Mutations of a nanobody modelled against the ribosomal processing cysteine protease Prp

The starting design was a 124-residue nanobody set against helix, strand and loop residues of Prp from an unclassified member of the Mycoplasmatales. All structures and effects on binding were computed, not measured, and may be mistaken.

Target sequence: MTCLLYKLDKKNNFQCITIKGHANYTKTKKDIVCAAISAITNGTVNFLQLHYENDCKIYYQSANISIYPLNNNFECQLCLRLMFYQLENIANFYPDYLKISNTQIFERVT

Starting design: QVQLVESGGGLVQAGGSLRLSCAASERISSFYAMGWFRQAPGKEREFVAAIRWLDGYTDYADSVKGRFTISRDNNKNTISLQMNSLKPEDTAVYYCAAGKSSGNQRKEEYYDHWGQGTQVTVSS

The predicted pose of the binder on its target:
Amino acid sequence: MTCLLYKLDKKNNFQCITIKGHANYTKTKKDIVCAAISAITNGTVNFLQLHYENDCKIYYQSANISIYPLNNNFECQLCLRLMFYQLENIANFYPDYLKISNTQIFERVT
Amino acid sequence: QVQLVESGGGLVQAGGSLRLSCAASERISSFYAMGWFRQAPGKEREFVAAIRWLDGYTDYADSVKGRFTISRDNNKNTISLQMNSLKPEDTAVYYCAAGKSSGNQRKEEYYDHWGQGTQVTVSS
């Protein structure tokens, strides 16, 4: 199961998003859902790295991707909100594959 | 620990209105969703309404849709339930709930924190 952990600031901007866990690969319906999660996540991350590298920092650890906005750039926050909304739809239809949690605890990556 | 405190309950005649509020001991922006449940005497607690914090998306039980409105107030750090066109069958203890995670917000298991409840009584 994949977990998305997020934290908001006082203005409801994302302070951090961490996407944790490997998808279990099978040749069933589970593979399709995990592929959708990966496509949304990697598509957004790749776009931010190419176009907003000074506005967001992205860290890779084994099975985790962490996204840290460095400022409240509107375009970066909009991309993250779109990614969040798409993943939220998956979590609501497929709760066994993706859990989204608001959290106060993140490891610092500086 | 998170504390939720309901207020605004009372006695009201059928066709009347009440506004419930729920105050939280921590910022309501730290939750994924908050909601209202109710329990009538001799019945199981049932879902009434829920709101997701980030986008304000709302969901309602069919029995209250169009009569009840859930809302959030960032400045007061509260959620509210505006109850209009009240009926005797709305008589119950109303509970505020808050959860930090996604899932089926109509089910109690997706809420981590609960208030003590406020009585709403609708007379004929």

Numbering runs sequentially along each chain, not by an antibody scheme. The binder's CDR3 loop paired backbone to backbone with target strand residues Ile100 and Asn102. CDR1 also bonded to Asn102 and set Tyr32 against target Tyr6, Glu88 and Ile100. CDR2 placed Leu54 on a largely hydrophobic patch and Arg52 beside target Glu88. Each candidate was made from, and compared with, the best design so far, called the incumbent. Mutated residues always belong to the binder, and their contact partners to the target.

The first candidate had glutamate in place of Ser30, whose backbone bonded to Asn102, and phenylalanine in place of Leu54, which lay against Leu8, Phe14, Arg81 and Phe84. Predicted binding was essentially unchanged, and the incumbent stayed. Glu30 kept the backbone bond, while Phe54 lost Leu8 without finding a new partner.

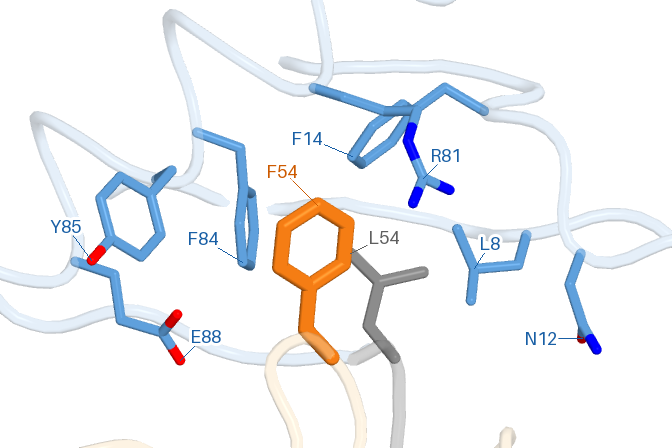
Phenylalanine in place of Leu54 near target Leu8, Phe14 and Phe84, with the old side chain gray, the new one orange and target residues blue. In every panel, a dashed line is a polar contact in that particular model; the text counts only contacts that most of the models share.

Next came alanine in place of Asp55, which sat near the like-charged Glu88, and glycine in place of Ser102, which packed against Ile100 and hydrogen-bonded to its backbone. The modelled interface deteriorated sharply, leaving no reliable pose. Glycine's flexibility may have loosened the strand pairing, though the mutations were not separated.

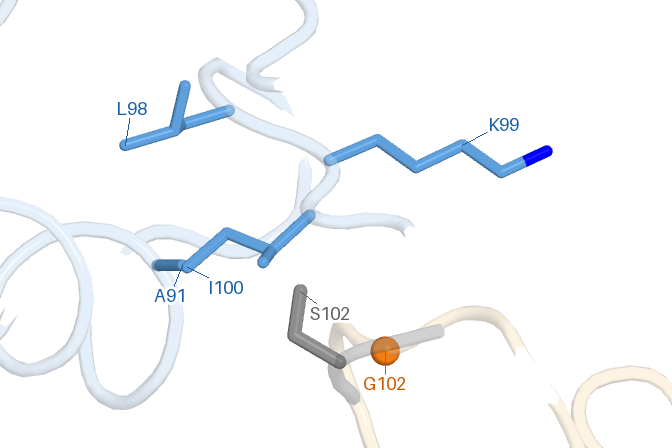
Glycine in place of Ser102, with target Ala91, Leu98, Lys99 and Ile100.

Glycine in place of Arg52, the salt-bridge partner of Glu88, was combined with valine in place of Ser102, the contact with Ile100. This candidate came out far behind in the prediction and could not be placed with confidence. Both a positive charge and a hydroxyl had gone, and either might have mattered.

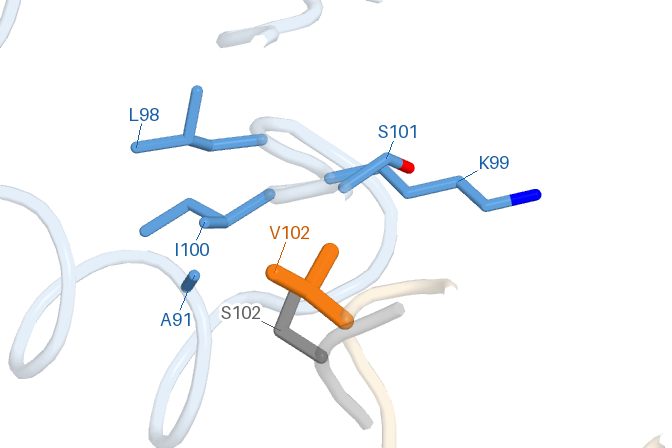
Valine in place of Ser102, overlaid on the incumbent's pose beside target Ala91, Lys99 and Ile100.

Another candidate carried glycine in place of Ser29, histidine in place of Phe31 and methionine in place of Ser101. The first two old residues bonded to Asn102 through their backbones, and the third touched Lys99 and bonded to the target's own Ser101. The set was predicted to be very harmful. With no dependable pose, the cause remained unclear.

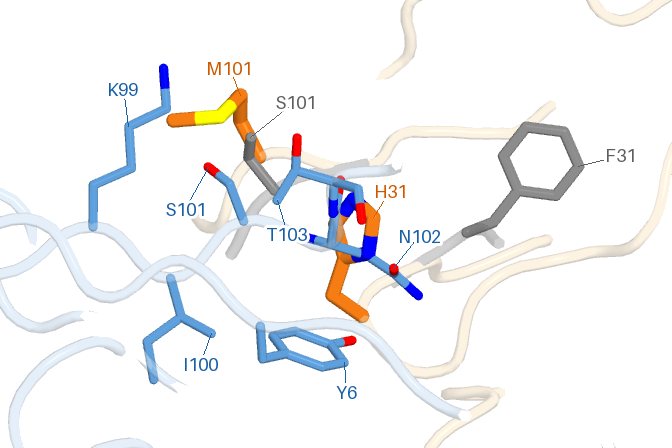
Histidine in place of Phe31 and methionine in place of Ser101, overlaid on the incumbent's pose near target Tyr6, Lys99 and Asn102.

Serine in place of Trp53, which packed against and bonded to Asn12, accompanied alanine in place of Ser102, opposite Ile100. The pair was predicted to weaken binding. Ser53 reached Asn12 through its backbone, and Ala102 kept the strand pairing but lacked the hydroxyl's bond. Binder Tyr32 also left Tyr6 and Ile100, suggesting a disturbance beyond the mutated sites.

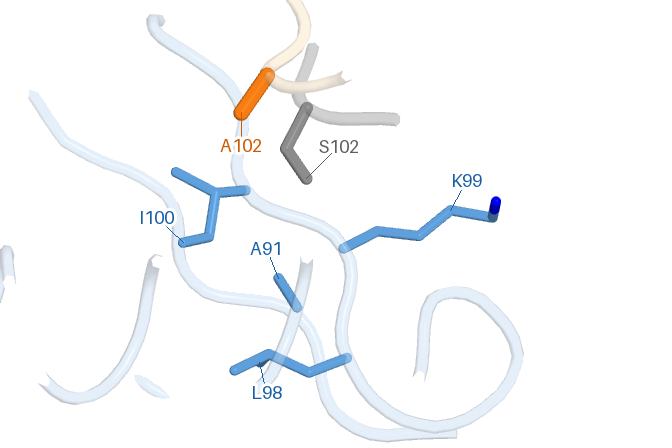
Alanine in place of Ser102, with target Ala91, Lys99 and Ile100.

Within CDR1, threonine in place of Ser30, a backbone contact of Asn102, was paired with glutamine in place of Tyr32, which touched Tyr6, Glu88 and Ile100. The candidate fell far behind in the prediction, without a credible pose. Loss of the aromatic ring's packing was a plausible cause.

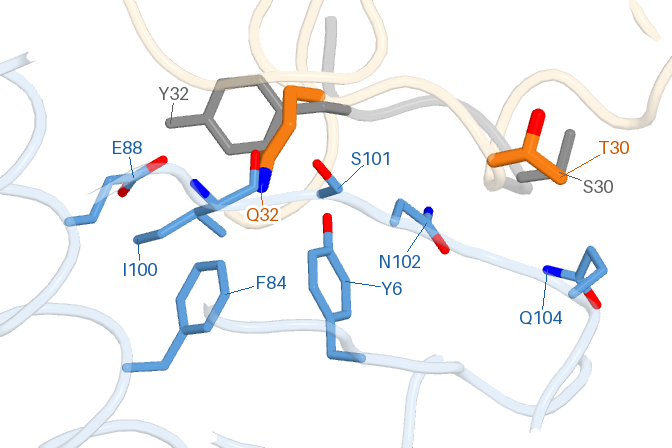
Glutamine in place of Tyr32 and threonine in place of Ser30, with target Tyr6, Glu88, Ile100 and Asn102.

The following candidate had threonine in place of Ser29 and leucine in place of Phe31, both backbone partners of Asn102, plus methionine in place of Ser102, beside Ile100. Predicted binding weakened greatly, and no pose could be trusted. Methionine may have been too bulky for the closely paired strands, but it was not tested alone.

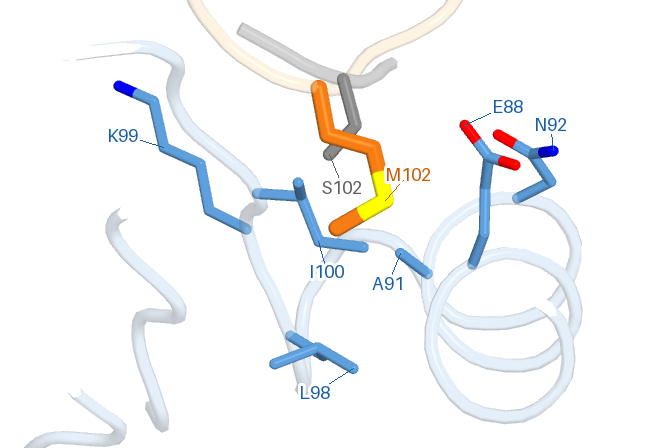
Methionine in place of Ser102, overlaid on the incumbent's pose near target Ala91, Asn92 and Ile100.

Threonine in place of Ser29, at Asn102, was then combined with phenylalanine in place of Leu54, on the hydrophobic patch. The modelled interface deteriorated. Thr29 retained the backbone bond, Phe54 again missed Leu8, and binder Trp53 lost its bond to Asn12. Since Phe54 had been tolerated alongside Glu30, the branched threonine was a suspect, although the contacts offered little explanation.

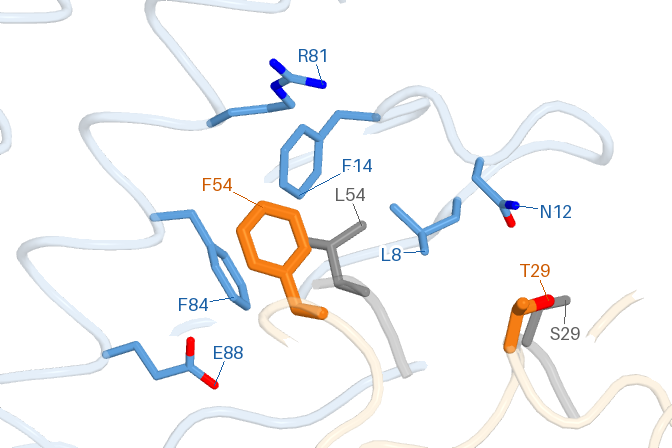
Phenylalanine in place of Leu54 and threonine in place of Ser29, with target Leu8, Asn12, Phe14 and Phe84.

Asparagine in place of Ser29, which contacted only Asn102, came with glutamate in place of Ser101, which met target Lys99 and Ser101. These mutations were predicted to strengthen binding, and the candidate became the incumbent. Asn29 kept the backbone bond, packed against Leu8, and bonded to Asn12 and the Asp9 backbone. Its amide, both a donor and an acceptor, seemed well suited to this polar loop, which binder Arg27 now engaged too. Glu101 formed a salt bridge with Lys99.

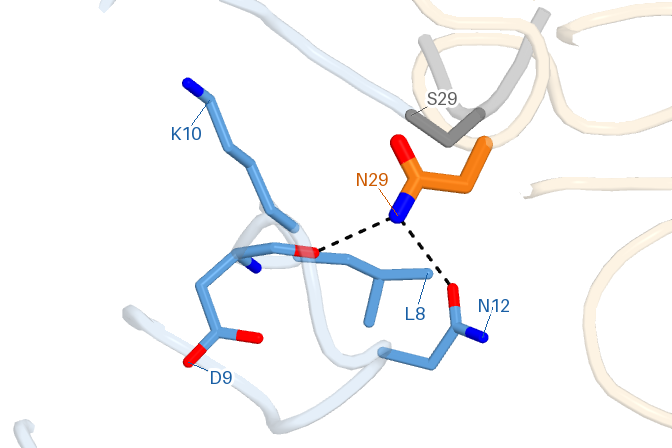
Asparagine in place of Ser29, with target Leu8, Asp9, Lys10 and Asn12.

The next candidate had arginine in place of Tyr57, which had no lasting contact, and arginine in place of Lys100, whose backbone paired with Asn102. The pair was predicted to be harmless but no help, and was not kept. Arg57 only grazed Tyr85, while Arg100 preserved the pairing and leaned on Gln104.

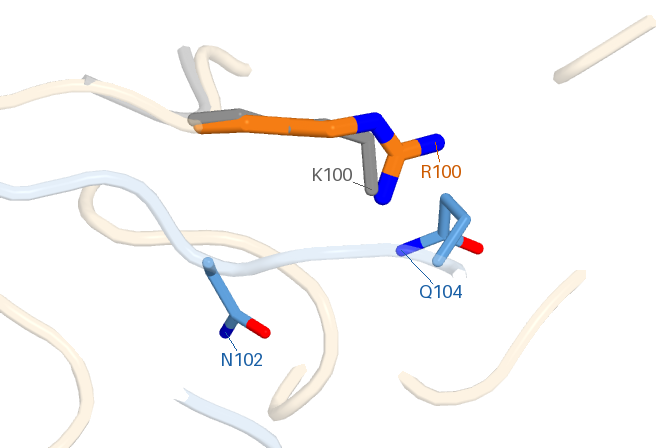
Arginine in place of Lys100, with target Asn102 and Gln104.

Lysine in place of Ser30, at Asn102, was tried with asparagine in place of Tyr32, the ring against Tyr6, Glu88 and Ile100. The modelled interface deteriorated severely. Lys30 kept its backbone bond and touched Gln104. Asn32 bonded to Tyr6 and Glu88 but no longer packed, suggesting that polar contacts could not substitute for the ring.

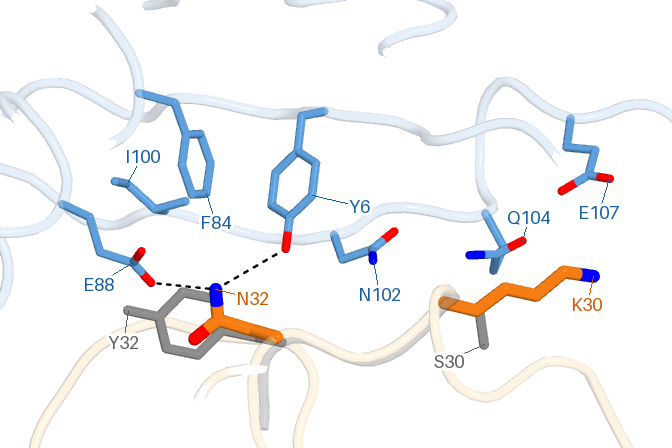
Asparagine in place of Tyr32 and lysine in place of Ser30, with target Tyr6, Glu88, Ile100 and Gln104.

Serine in place of Asn29, which held the Asp9 and Asn12 loop, was coupled with phenylalanine in place of Asp55, then touching Tyr85 near Glu88. A large loss of binding was predicted. Phe55 packed against Arg81, Phe84 and Tyr85, but Ser29 kept only Asn102, and binder Arg27 let go of the loop. Releasing that loop probably contributed.

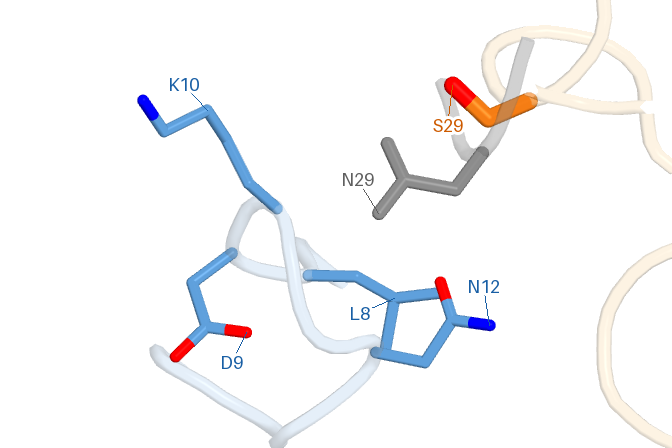
Serine in place of Asn29, with target Leu8, Asp9, Lys10 and Asn12.

Glutamine in place of Ser30, bonded to Asn102, went with tryptophan in place of Leu54, seated among Leu8, Phe14, Arg81 and Phe84. In the prediction this candidate trailed by a wide margin. Gln30 touched Gln104 but lost the backbone bond. Trp54 gained Tyr85 and Glu88 while leaving Leu8, so its bulk may have shifted the binder.

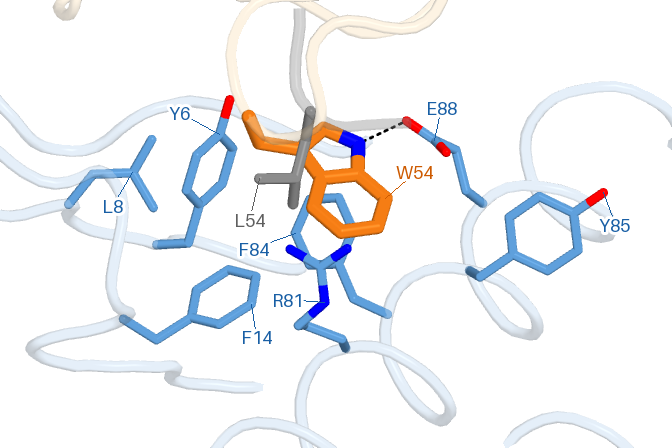
Tryptophan in place of Leu54, with target Leu8, Phe14, Phe84, Tyr85 and Glu88.

A further candidate had isoleucine in place of Trp53, the contact with Asn12, arginine in place of the unengaged Tyr57, and arginine in place of Lys100, paired with Asn102. The modelled interface improved, and all three mutations entered the incumbent. Ile53 scarcely met Asn12, Arg57 formed a salt bridge with Glu88, and Arg100 kept the pairing. Because the arginines alone had been neutral, isoleucine made the difference in this background, perhaps by letting CDR2 settle differently.

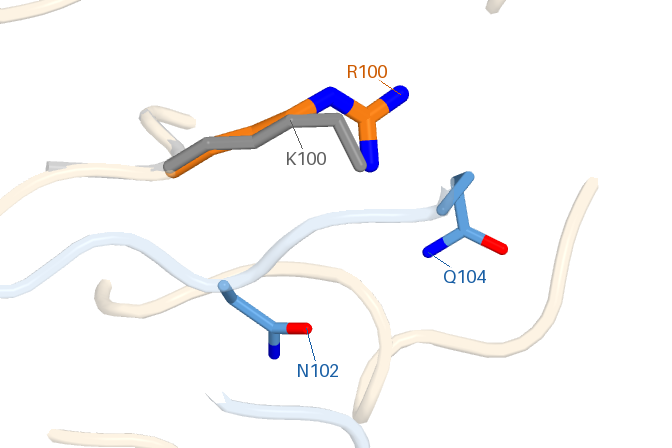
Arginine in place of Lys100, beside target Asn102 and Gln104.

Aspartate in place of Asn29, asparagine in place of Arg57 and aspartate in place of Arg100 altered the residues contacting the Asn12 loop, Glu88 and Asn102, respectively. Together they were predicted to be very harmful. Asp29 retained only Asn102, possibly because a carboxylate cannot donate hydrogen bonds as an amide does. Asn57 made no stable contact. Asp100 traded the strand pairing for a salt bridge with Arg108, and the binder's N-terminal end also met the target's tail, suggesting a displaced pose.

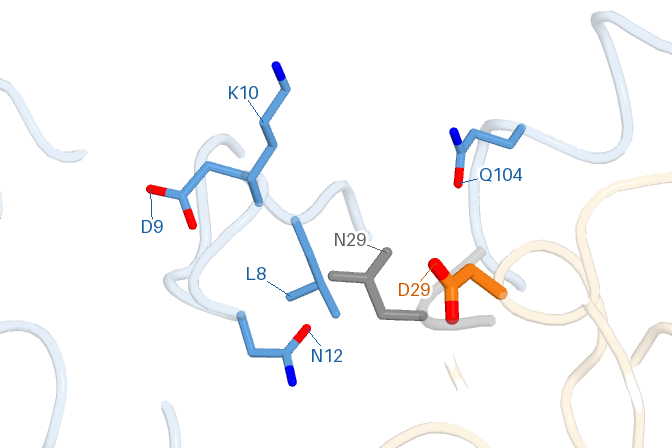
Aspartate in place of Asn29, with target Leu8, Asp9, Lys10 and Asn12.

Tyrosine in place of Arg57 and serine in place of Glu101 restored starting residues at the salt bridges to Glu88 and Lys99. The prediction hardly moved, and the incumbent stood. Tyr57 was unengaged, while binder Ser101 packed against Lys99 and bonded to target Ser101. Neither salt bridge appeared essential, which pointed to Asn29 as the likelier source of the earlier gain made with Glu101.

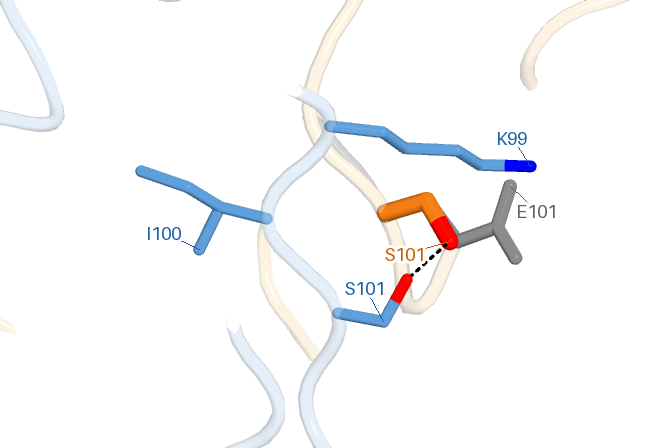
Serine in place of Glu101, with target Lys99, Ile100 and Ser101.

Leucine in place of Asn29, at the Asp9 and Asn12 loop, was joined by aspartate in place of Ser102, at Ile100. The candidate came out far behind in the prediction, with its placement uncertain. Leucine could not supply the amide's hydrogen bonds, and aspartate would have brought charge against a hydrophobic strand residue; either could have been responsible.

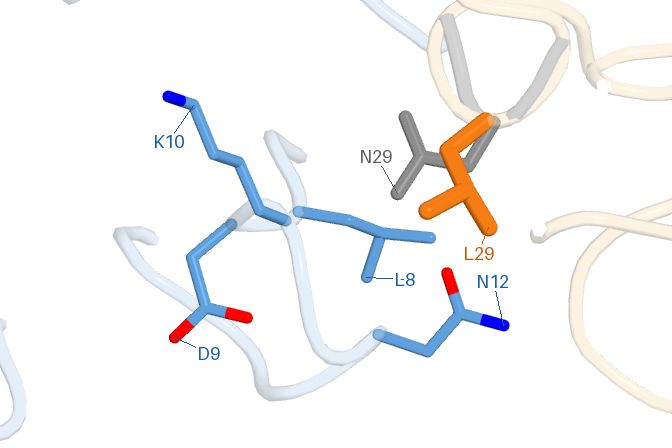
Leucine in place of Asn29, overlaid on the incumbent's pose near target Leu8, Asp9 and Asn12.

Phenylalanine in place of Tyr32, whose hydroxyl could bond to Glu88, was tested with glutamine in place of Arg100, paired with Asn102. Binding was predicted to weaken. Phe32 kept the packing and added Phe84 but lost the hydrogen bond, whereas Gln100 kept the backbone pairing. The missing hydroxyl was the more visible explanation, although the lost charge might also have counted.

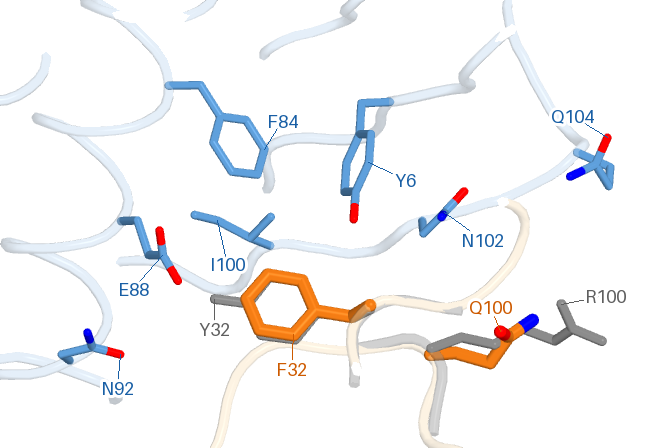
Phenylalanine in place of Tyr32 and glutamine in place of Arg100, with target Tyr6, Phe84, Glu88 and Asn102.

Threonine in place of Asp55, near Glu88, was combined with glutamate in place of Tyr110, a CDR3 residue with no persistent contact. The pair was predicted to be helpful and was adopted. Thr55 packed against Phe84, Tyr85 and Glu88 and bonded to Glu88, probably turning a repulsion into an attraction. Binder Arg57 added bonds to Asn89 and the Tyr85 backbone, though Arg52 lost its salt bridge. Glu110 stayed off the target, and its contribution was not isolated.

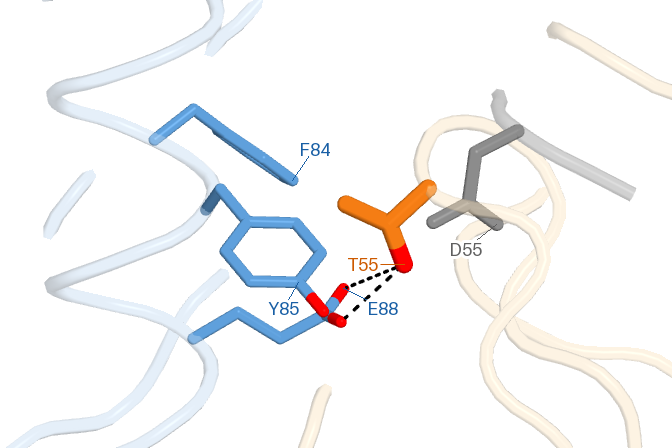
Threonine in place of Asp55, with target Phe84, Tyr85 and Glu88.

That candidate was the best overall, with a confidently modelled interface and a large predicted lead over the start. It carried the mutations to Asn29, Ile53, Thr55, Arg57, Arg100, Glu101 and Glu110.

Final design: QVQLVESGGGLVQAGGSLRLSCAASERINSFYAMGWFRQAPGKEREFVAAIRILTGRTDYADSVKGRFTISRDNNKNTISLQMNSLKPEDTAVYYCAAGRESGNQRKEEEYDHWGQGTQVTVSS

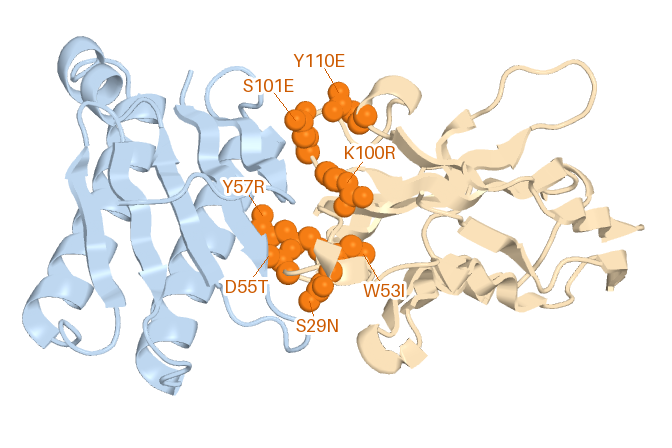
The final complex, with the target pale blue, the binder pale orange and side chains that differ from the start as orange spheres.

The predictions favored a binder that paired its backbone with target Ile100 and Asn102, using a small hydroxyl-bearing serine at position 102. They favored tyrosine at 32, offering a ring to Tyr6 and Ile100 and a hydroxyl to Glu88; asparagine at 29 for the Asp9 and Asn12 loop; and leucine at 54 for Leu8, Phe14 and Phe84. Near target Glu88 they preferred a small neutral donor at 55, alongside arginines at 52 and 57, with isoleucine in place of tryptophan at 53. Position 101 accepted serine or glutamate, and 100 lysine or arginine. Disfavored were replacing binder Ser102, Tyr32 or Asn29, and putting tryptophan at 54 or an acid at 100, although each of these was seen only together with other mutations.